# Fitting a nanobody to a Nostoc NTF2 family protein

An aspartate juts from a helix of the target, its negative charge set among alanine, isoleucine and leucine side chains. The target is a nuclear transport factor 2 (NTF2) family protein from an unclassified Nostoc, possibly a single domain of it, and the binder is a nanobody. All structures and binding effects here are computed, and none is measured.

Target sequence: MSTRKVIENYYEYLNNGFAQGDLSKWVGIFAEDFVMDEQLAGRQEGVQPMAILADKMLEGYTKWIMHLRKVLVEGDQAFVLWEVEATTSNGVDINTKGANYYRVKNDKVVYLSNYHDSVPFNTDVAFTSMRT

Starting nanobody: QVQLQESGGGLVQPGGSLRLSCAASGSVSSILIIGWYRQVPGKERELVATISRRNLPVFADSARGRFTISRGNAKNTVYLQMNNLKPEDTAVYYCWSFDFSAREGETWGQGTQVTVSS

The predicted pose of the binder on its target:
Amino acid sequence: MSTRKVIENYYEYLNNGFAQGDLSKWVGIFAEDFVMDEQLAGRQEGVQPMAILADKMLEGYTKWIMHLRKVLVEGDQAFVLWEVEATTSNGVDINTKGANYYRVKNDKVVYLSNYHDSVPFNTDVAFTSMRT
Amino acid sequence: QVQLQESGGGLVQPGGSLRLSCAASGSVSSILIIGWYRQVPGKERELVATISRRNLPVFADSARGRFTISRGNAKNTVYLQMNNLKPEDTAVYYCWSFDFSAREGETWGQGTQVTVSS
């Protein structure tokens, strides 16, 4: 499977899984030794934090839709420009954009870091509660 | 504090099945994810399977398709059903949880031996 296809599946599984209330396909895209430097959640190591984050997203948001605007691929690396439409469980609408860097290995995401404006997420409790 | 107690280990022939149980007690409402790791002597502990509070399972590649993970009715007990067991599944199986009641977040059980041998 190409790096581009893994990235396309990442966004498909996230969007469909959130809409259906079942993020197991999305979590399944991460390697066991996955590492994330996520701007709200901080550094997370392993796939188990992603299962915890999936639970927290389904509890903390009523809407989560990612729009994949651009994908640039070089070997096993990808850089993605995205937009997000989200609504918190308390009814706060969030519409913003950001960028993700990915490394892919053996058809799994092994590393992710992202960059976005944190102000639109100032009422987030899902990602920010992952910080210890 | 969370306490974890495993049971159900034992000796089984290749191709057989075992069901491991992990009973959680103490601050169980703080558990975010719970499951099993295993350790072969001389090697590091490795993931087998975990299940989140909302029943999202995660499996190691070696376990996928052969093992299932579930919760009991009271949700304080987690089961690992192991089918089609192979000699390479021989290990000490540890219950493991991650919870927000402890500063470091991890709790380990004492382990239960699984031996797959003819």
């Amino acid at each position: 499977m190409s790096t581009r296809k893994v990235i396309e599946n990442y966004y498909e599984y996230l969007n469909n899984g959130f809409a259906q209330g079942d993020l197991s396909k999305w979590v399944g895209i991460f390697a066991e030794d996955f590492v994330m430097d996520e701007q709200l959640a901080g550094r997370q190591e392993g796939v188990q934090p992603m299962a915890i984050l999936a639970d927290k997203m389904l509890e903390g948001y009523t809407k989560w839709i990612m729009h994949l605007r651009k994908v640039l691929v070089e070997g096993d690396q990808a850089f993605v420009l995205w937009e997000v439409e989200a609504t918190t469980s308390n009814g706060v609408d969030i519409n913003t954009k950001g960028a993700n860097y990915y490394r892919v290995k053996n058809d799994k995401v092994v590393y992710l870091s992202n960059y976005h404006d944190s102000v639109p997420f100032n009422t987030d409790v899902a990602f920010t509660s992952m910080r210890t | 504090q969370v306490q974890l107690q495993e049971s159900g280990g034992g000796l089984v022939q290749p191709g057989g099945s075992l069901r491991l149980s992990c009973a959680a007690s103490g601050s169980v409402s703080s558990i975010l994810i719970i499951g099993w790791y295993r350790q072969v002597p001389g090697k590091e502990r490795e993931l087998v399977a975990t299940i989140s509070r909302r029943n999202l399972p995660v499996f190691a590649d070696s376990a996928r398709g052969r093992f299932t993970i579930s919760r009991g009715n009271a949700k304080n007990t987690v089961y690992l059903q192991m089918n089609n067991l192979k000699p390479e599944d021989t290990a000490v199986y540890y219950c493991w949880s991650f919870d927000f009641s402890a500063r470091e977040g991890e709790t380990w059980g004492q382990g239960t031996q699984v031996t797959v041998s003819s």

Residues are numbered sequentially along each chain, without an antibody numbering scheme. Each round edits the working design, the best nanobody so far, and is compared with it.

## CDR1 and CDR2 along the target's helices

Round 1. The binder's Leu32, in CDR1, rests against the target's Ile52. What does isoleucine in place of Leu32 do?

Prediction: The nanobody is predicted to bind far worse, so leucine stays. The model finds no reliable placement for the variant. Isoleucine branches closer to the backbone and may disturb the loop, but there are no contacts to confirm this.

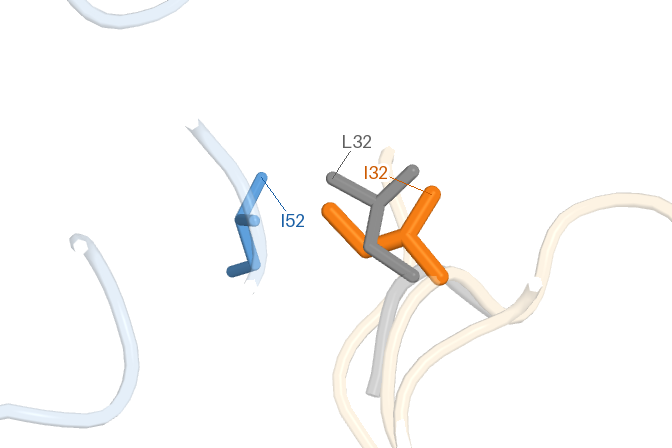
Isoleucine (orange) in place of Leu32 (gray), with the target's Ile52 (blue). Only one of the repeated predictions is pictured each time, with dashes for its possible hydrogen bonds; the text counts only contacts that most of the models share.

Round 2. In CDR2, Leu56 touches the target's Ser24 and Val27. How does isoleucine in place of Leu56 fare?

Prediction: This version is predicted to bind better and becomes the working design. Ile56 keeps both contacts and adds the target's Leu23, Ala51 and Ala54, while the binder's Ser52 also reaches Ala51. Isoleucine's shape seems to suit this largely nonpolar patch between two helices.

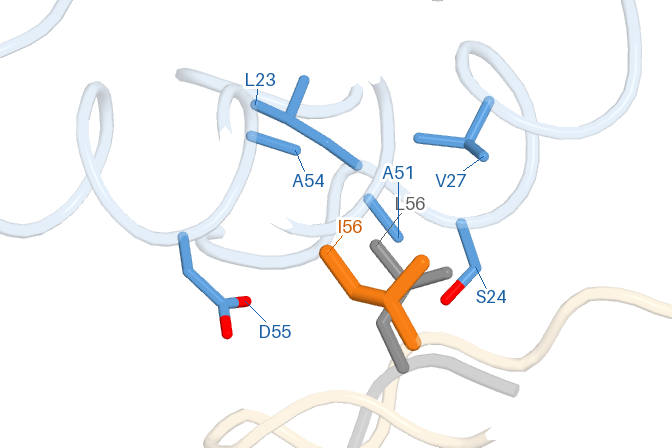
Isoleucine in place of Leu56, with the target's Leu23, Ser24, Val27, Ala51 and Ala54.

Round 3. The binder's Ser52 touches the target's Ala51 and hydrogen-bonds to its Asp55, the helix aspartate. What follows from threonine in place of Ser52?

Prediction: Computed binding is about the same, and serine remains. Threonine preserves both interactions and also leans on Asp55, while the binder's Leu47 loses touch with the target's Gln48.

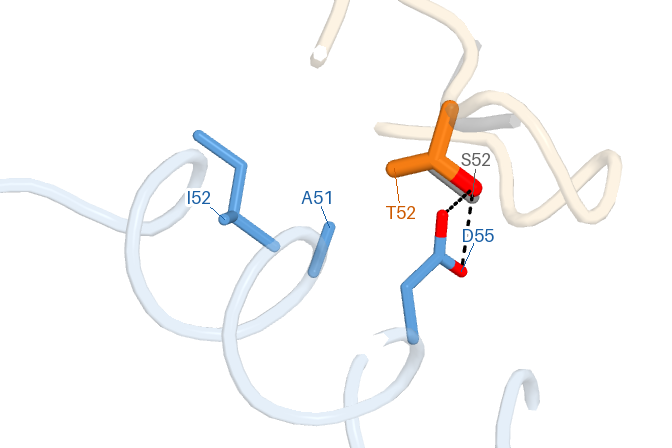
Threonine in place of Ser52, with the target's Ala51, Ile52 and Asp55.

Round 4. The binder's Pro57 only grazes the target's Ser24. What about threonine in place of Pro57?

Prediction: The design is predicted to bind better, and the edit is kept. Thr57 makes a backbone hydrogen bond to Ser24, plausibly because it has the amide hydrogen that proline lacks. The binder also gains a hydrogen bond from Thr50 to target Gln48, a salt bridge from Asp61 to target Lys108, and contact from Ile56 to target Asp22. Its Tyr37 and Leu47 let go of Gln48, and its Ser52 leaves Ala51.

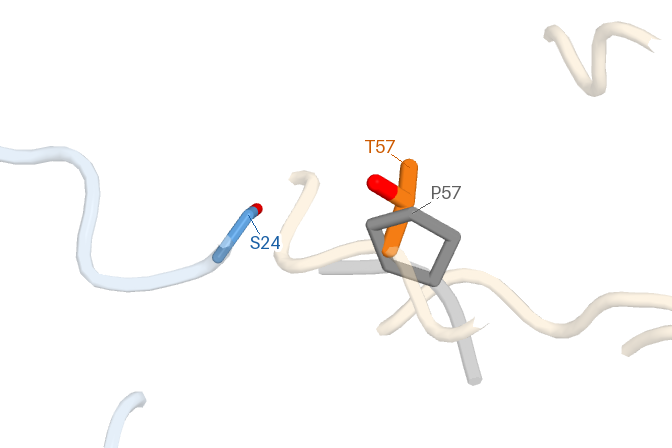
Threonine in place of Pro57, with the target's Ser24.

## CDR2 opposite the target's Ser24 and Val47

Round 5. The binder's Asn55 brushes the target's Asp22 and Ser24, and its Ile56 sits in the patch between the helices. What happens with arginine in place of Asn55 and methionine in place of Ile56?

Prediction: With both edits, the nanobody is predicted to bind far worse, and neither is kept. Arg55 finds no lasting partner, and Met56 loses the target's Val27, Ala51 and Ala54. Poorer packing is a likely cause, though the two effects cannot be separated.

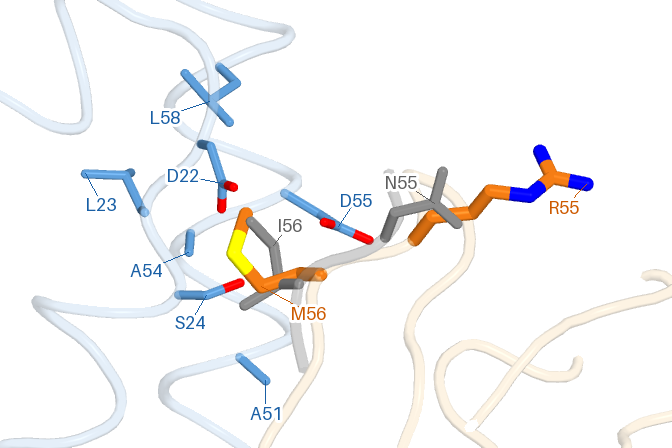
Arginine in place of Asn55 and methionine in place of Ile56, with the target's Asp22, Leu23 and Ser24.

Round 6. The binder's Ile56 contacts the target's Asp22, Leu23, Ser24, Val27, Ala51 and Ala54. With Thr57 now next door, how does leucine in place of Ile56 compare?

Prediction: The leucine version is predicted to bind worse, so isoleucine stays. Leucine misses Asp22 and Ala54. As the two are isomers, this result and round 2 suggest that shape matters here beyond hydrophobicity.

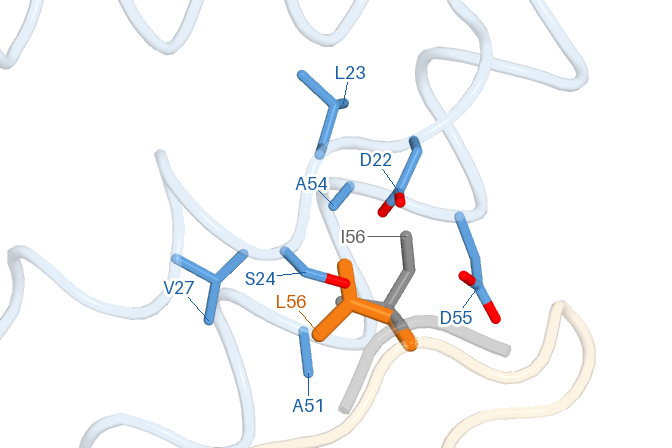
Leucine in place of Ile56, with the target's Asp22, Leu23, Ser24, Val27, Ala51 and Ala54.

Round 7. The binder's Val58 lies against the target's Val47. What does asparagine in place of Val58 bring?

Prediction: Modelled binding is far worse, and valine is retained. The nanobody shifts, with Asn58 hydrogen-bonding to the target's Gln77 and Arg103. Binder Ile33 loses target Gln48, and binder Ile56 loses target Ala51. A polar amide is probably a poor partner for Val47.

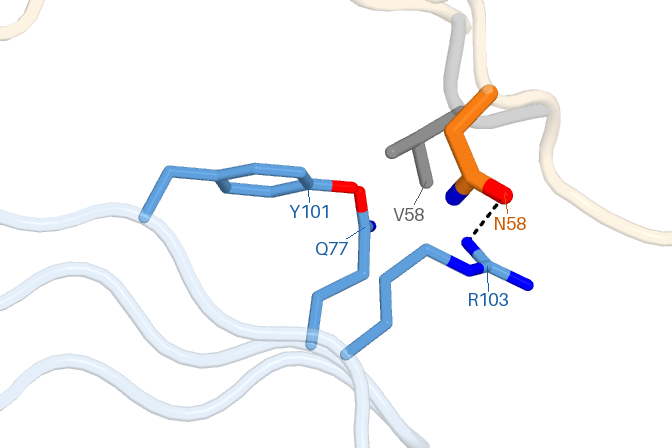
Asparagine in place of Val58, with the target's Gln77, Tyr101 and Arg103 and the earlier binder overlaid on the new pose.

## The loops around the target's Asp55 helix

Round 8. The binder's Ser52 hydrogen-bonds to the target's Asp55, while Phe100 in CDR3 has no consistent contact. What comes of threonine in place of Ser52 together with glutamate in place of Phe100?

Prediction: The result is predicted to bind better, and both edits carry forward. Thr52 keeps the bond and nestles against the target's Ala51 and Asp55, and the binder's Tyr37 regains its hydrogen bond to target Gln48. Glu100 has no stable partner in this model. Threonine alone is neutral in round 3, but on an earlier design, so neither edit can claim the gain.

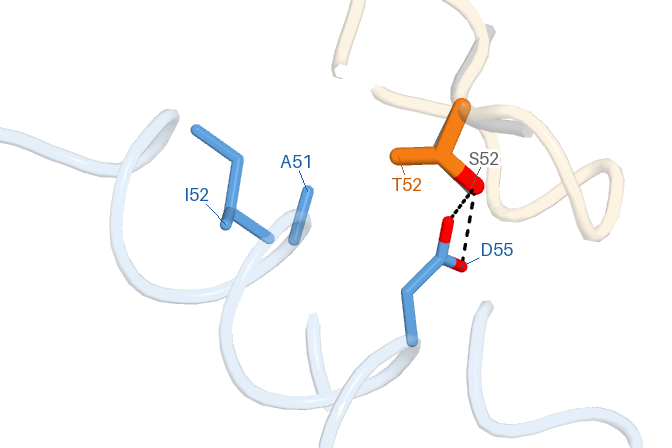
Threonine in place of Ser52, with the target's Ala51, Ile52 and Asp55.

Round 9. Phe98 in CDR3 meets the target's Ile52. How does tyrosine in place of Phe98 perform?

Prediction: It is predicted to bind about as well, and phenylalanine stays. The ring still meets Ile52, and the added hydroxyl appears to contribute little.

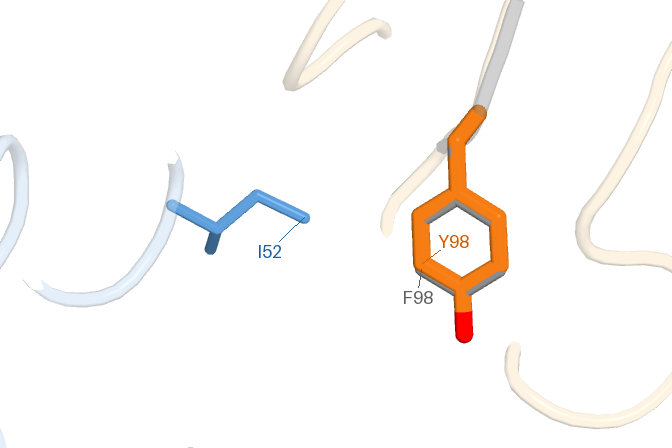
Tyrosine in place of Phe98, with the target's Ile52.

Round 10. The binder's Arg54 makes a backbone hydrogen bond to the target's Asp55 and lies along that residue, Leu58 and Glu59. What is the effect of glutamate in place of Arg54?

Prediction: The variant is predicted to bind worse and is set aside. It docks differently, with Glu54 touching and hydrogen-bonding to the target's Tyr115. Repulsion from the acidic Asp55 and Glu59 is a reasonable explanation.

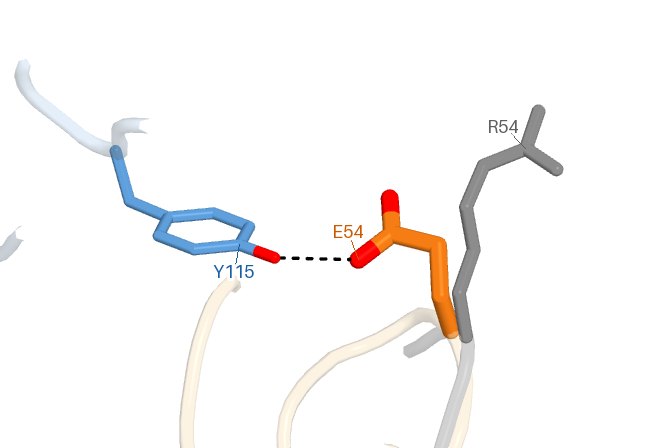
Glutamate in place of Arg54, with the target's Tyr115 and the earlier binder overlaid on the new pose.

Round 11. The binder's Ile56 now touches the target's Asp22, Leu23, Val27, Ala51 and Ala54. What about arginine in place of Ile56?

Prediction: Far worse binding is predicted, so the working design stands. No dependable pose emerges. Despite the nearby aspartates, a long charged side chain probably fits this mostly nonpolar patch badly.

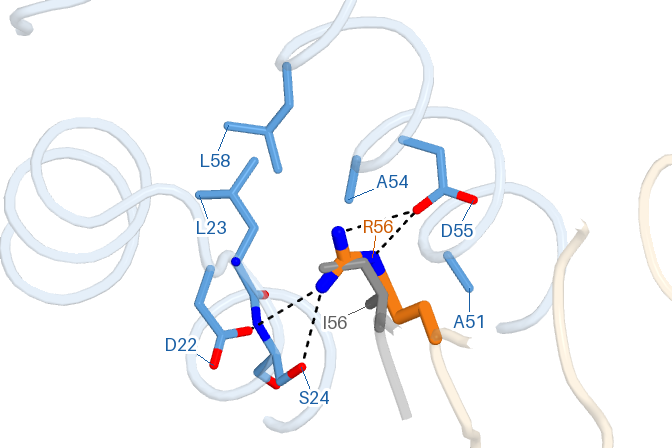
Arginine in place of Ile56, with the target's Asp22, Leu23, Ala51, Ala54 and Asp55.

Round 12. The binder's Arg54 still spans the target's Asp55, Leu58 and Glu59. What happens with glycine in place of Arg54?

Prediction: Expected binding hardly changes, and arginine remains. Gly54 gives up the side-chain packing but keeps the backbone bond to Asp55. Hydrogen bonds from binder Arg53 to Asp55 and from binder Tyr37 to target Gln48 also disappear. The arginine side chain seems dispensable.

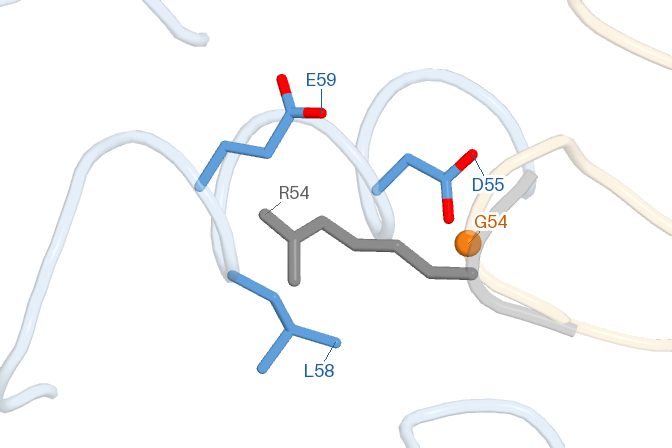
Glycine in place of Arg54, with the target's Asp55, Leu58 and Glu59.

Round 13. The binder's Thr52 and Arg54 both hydrogen-bond to the target's Asp55, and between them touch its Ala51, Leu58 and Glu59. How do alanine in place of Thr52 and tyrosine in place of Arg54 fare?

Prediction: This nanobody is predicted to bind far worse, and both edits are dropped. It cannot be placed with confidence. Losing the threonine hydroxyl, adding a bulky ring, or both could be responsible.

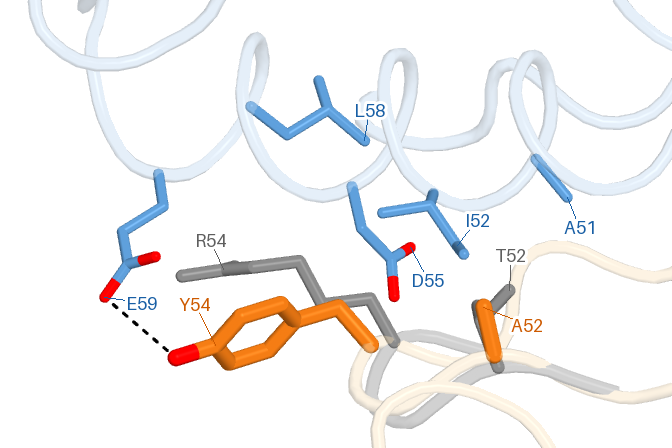
Alanine in place of Thr52 and tyrosine in place of Arg54, with the target's Ala51, Asp55, Leu58 and Glu59.

Round 14. The binder's Leu32 sits on the target's Ile52. What does asparagine in place of Leu32 do?

Prediction: The edited nanobody is predicted to bind better and takes over as the working design. Asn32 still touches Ile52, and binder Tyr37 loses its bond to target Gln48. These contacts do not explain the gain.

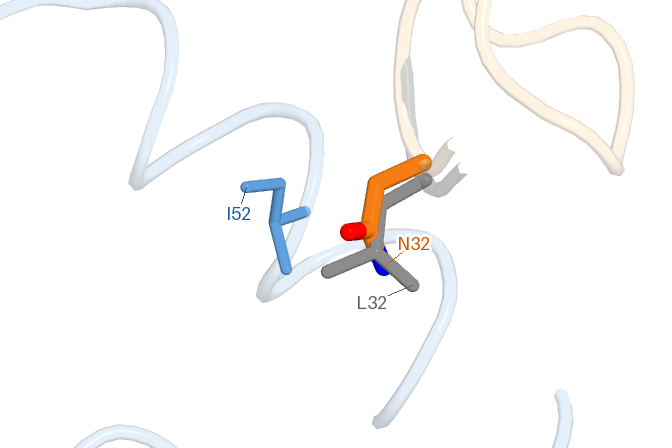
Asparagine in place of Leu32, with the target's Ile52.

Round 15. The binder's Ile56 occupies the patch between the helices, and its Val58 meets the target's Val47. What follows from threonine in place of Ile56 and methionine in place of Val58?

Prediction: The combination is predicted to bind far worse and is discarded. Thr56 trades isoleucine's packing for contact with the target's Ser24 and a hydrogen bond to its Asp55. Met58 touches the target's Val27 and Val47. The lost nonpolar packing may be the cost, though neither edit is tested alone.

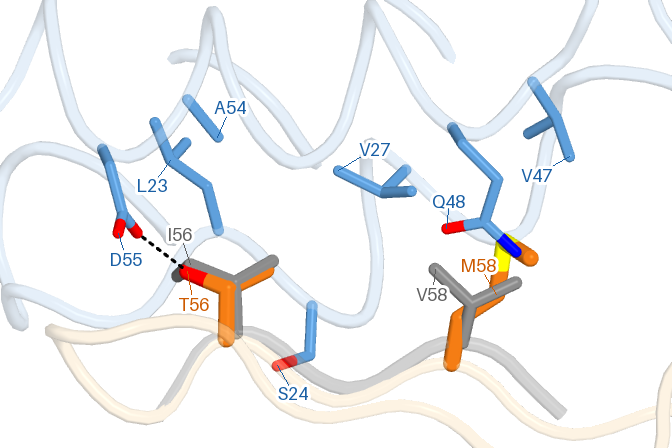
Threonine in place of Ile56 and methionine in place of Val58, with the target's Ser24, Val27, Val47 and Asp55.

Round 16. The binder's Arg54 runs along the target's Asp55, Leu58 and Glu59. How does lysine in place of Arg54 compare?

Prediction: The two are predicted to bind about equally, so arginine stays. Lysine keeps the same packing and backbone bond, probably because it too is long and positively charged.

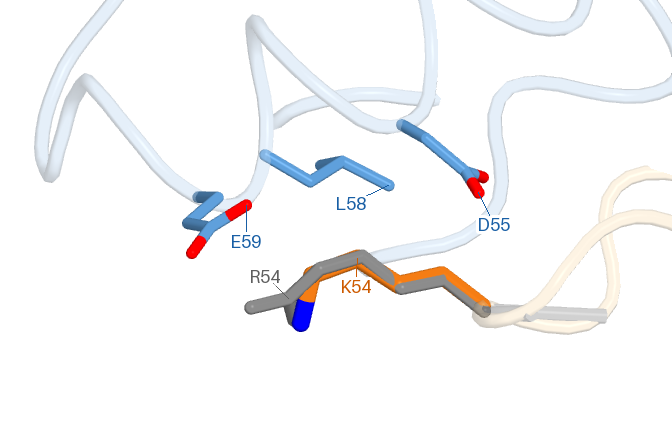
Lysine in place of Arg54, with the target's Asp55, Leu58 and Glu59.

## The whole interface

The best design comes from round 14 and differs from the start by Asn32, Thr52, Ile56, Thr57 and Glu100. It is predicted to bind far better than the starting nanobody, with a confidently modelled interface. In this model, its Glu100 forms a salt bridge with the target's Lys56.

Final nanobody: QVQLQESGGGLVQPGGSLRLSCAASGSVSSINIIGWYRQVPGKERELVATITRRNITVFADSARGRFTISRGNAKNTVYLQMNNLKPEDTAVYYCWSFDESAREGETWGQGTQVTVSS

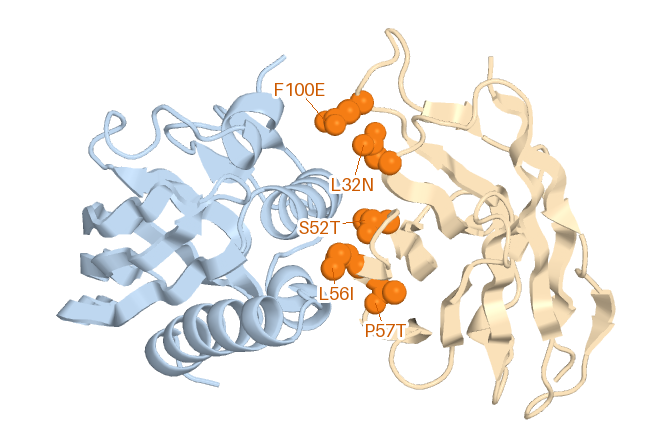
The final complex, with the target in pale blue, the binder in pale orange and the side chains that differ from the start as orange spheres.

The predictions favor an interface carried by CDR2. At binder position 56, they prefer isoleucine against the target's Leu23, Val27, Ala51 and Ala54. At 57 they favor threonine, whose backbone bonds to target Ser24, and at 58 a nonpolar valine against target Val47. The target's Asp55 is held by a small hydroxyl side chain at binder position 52 and by the backbone at 53 and 54, with arginine, lysine or glycine all tolerated at 54. Against the target's Ile52, asparagine is favored at binder position 32, and either phenylalanine or tyrosine serves at 98.

The predictions argue against isoleucine at binder position 32, glutamate at 54, leucine or arginine at 56, and asparagine at 58. Methionine or threonine at 56 and loss of the hydroxyl at 52 also look risky, though that evidence comes only from paired edits.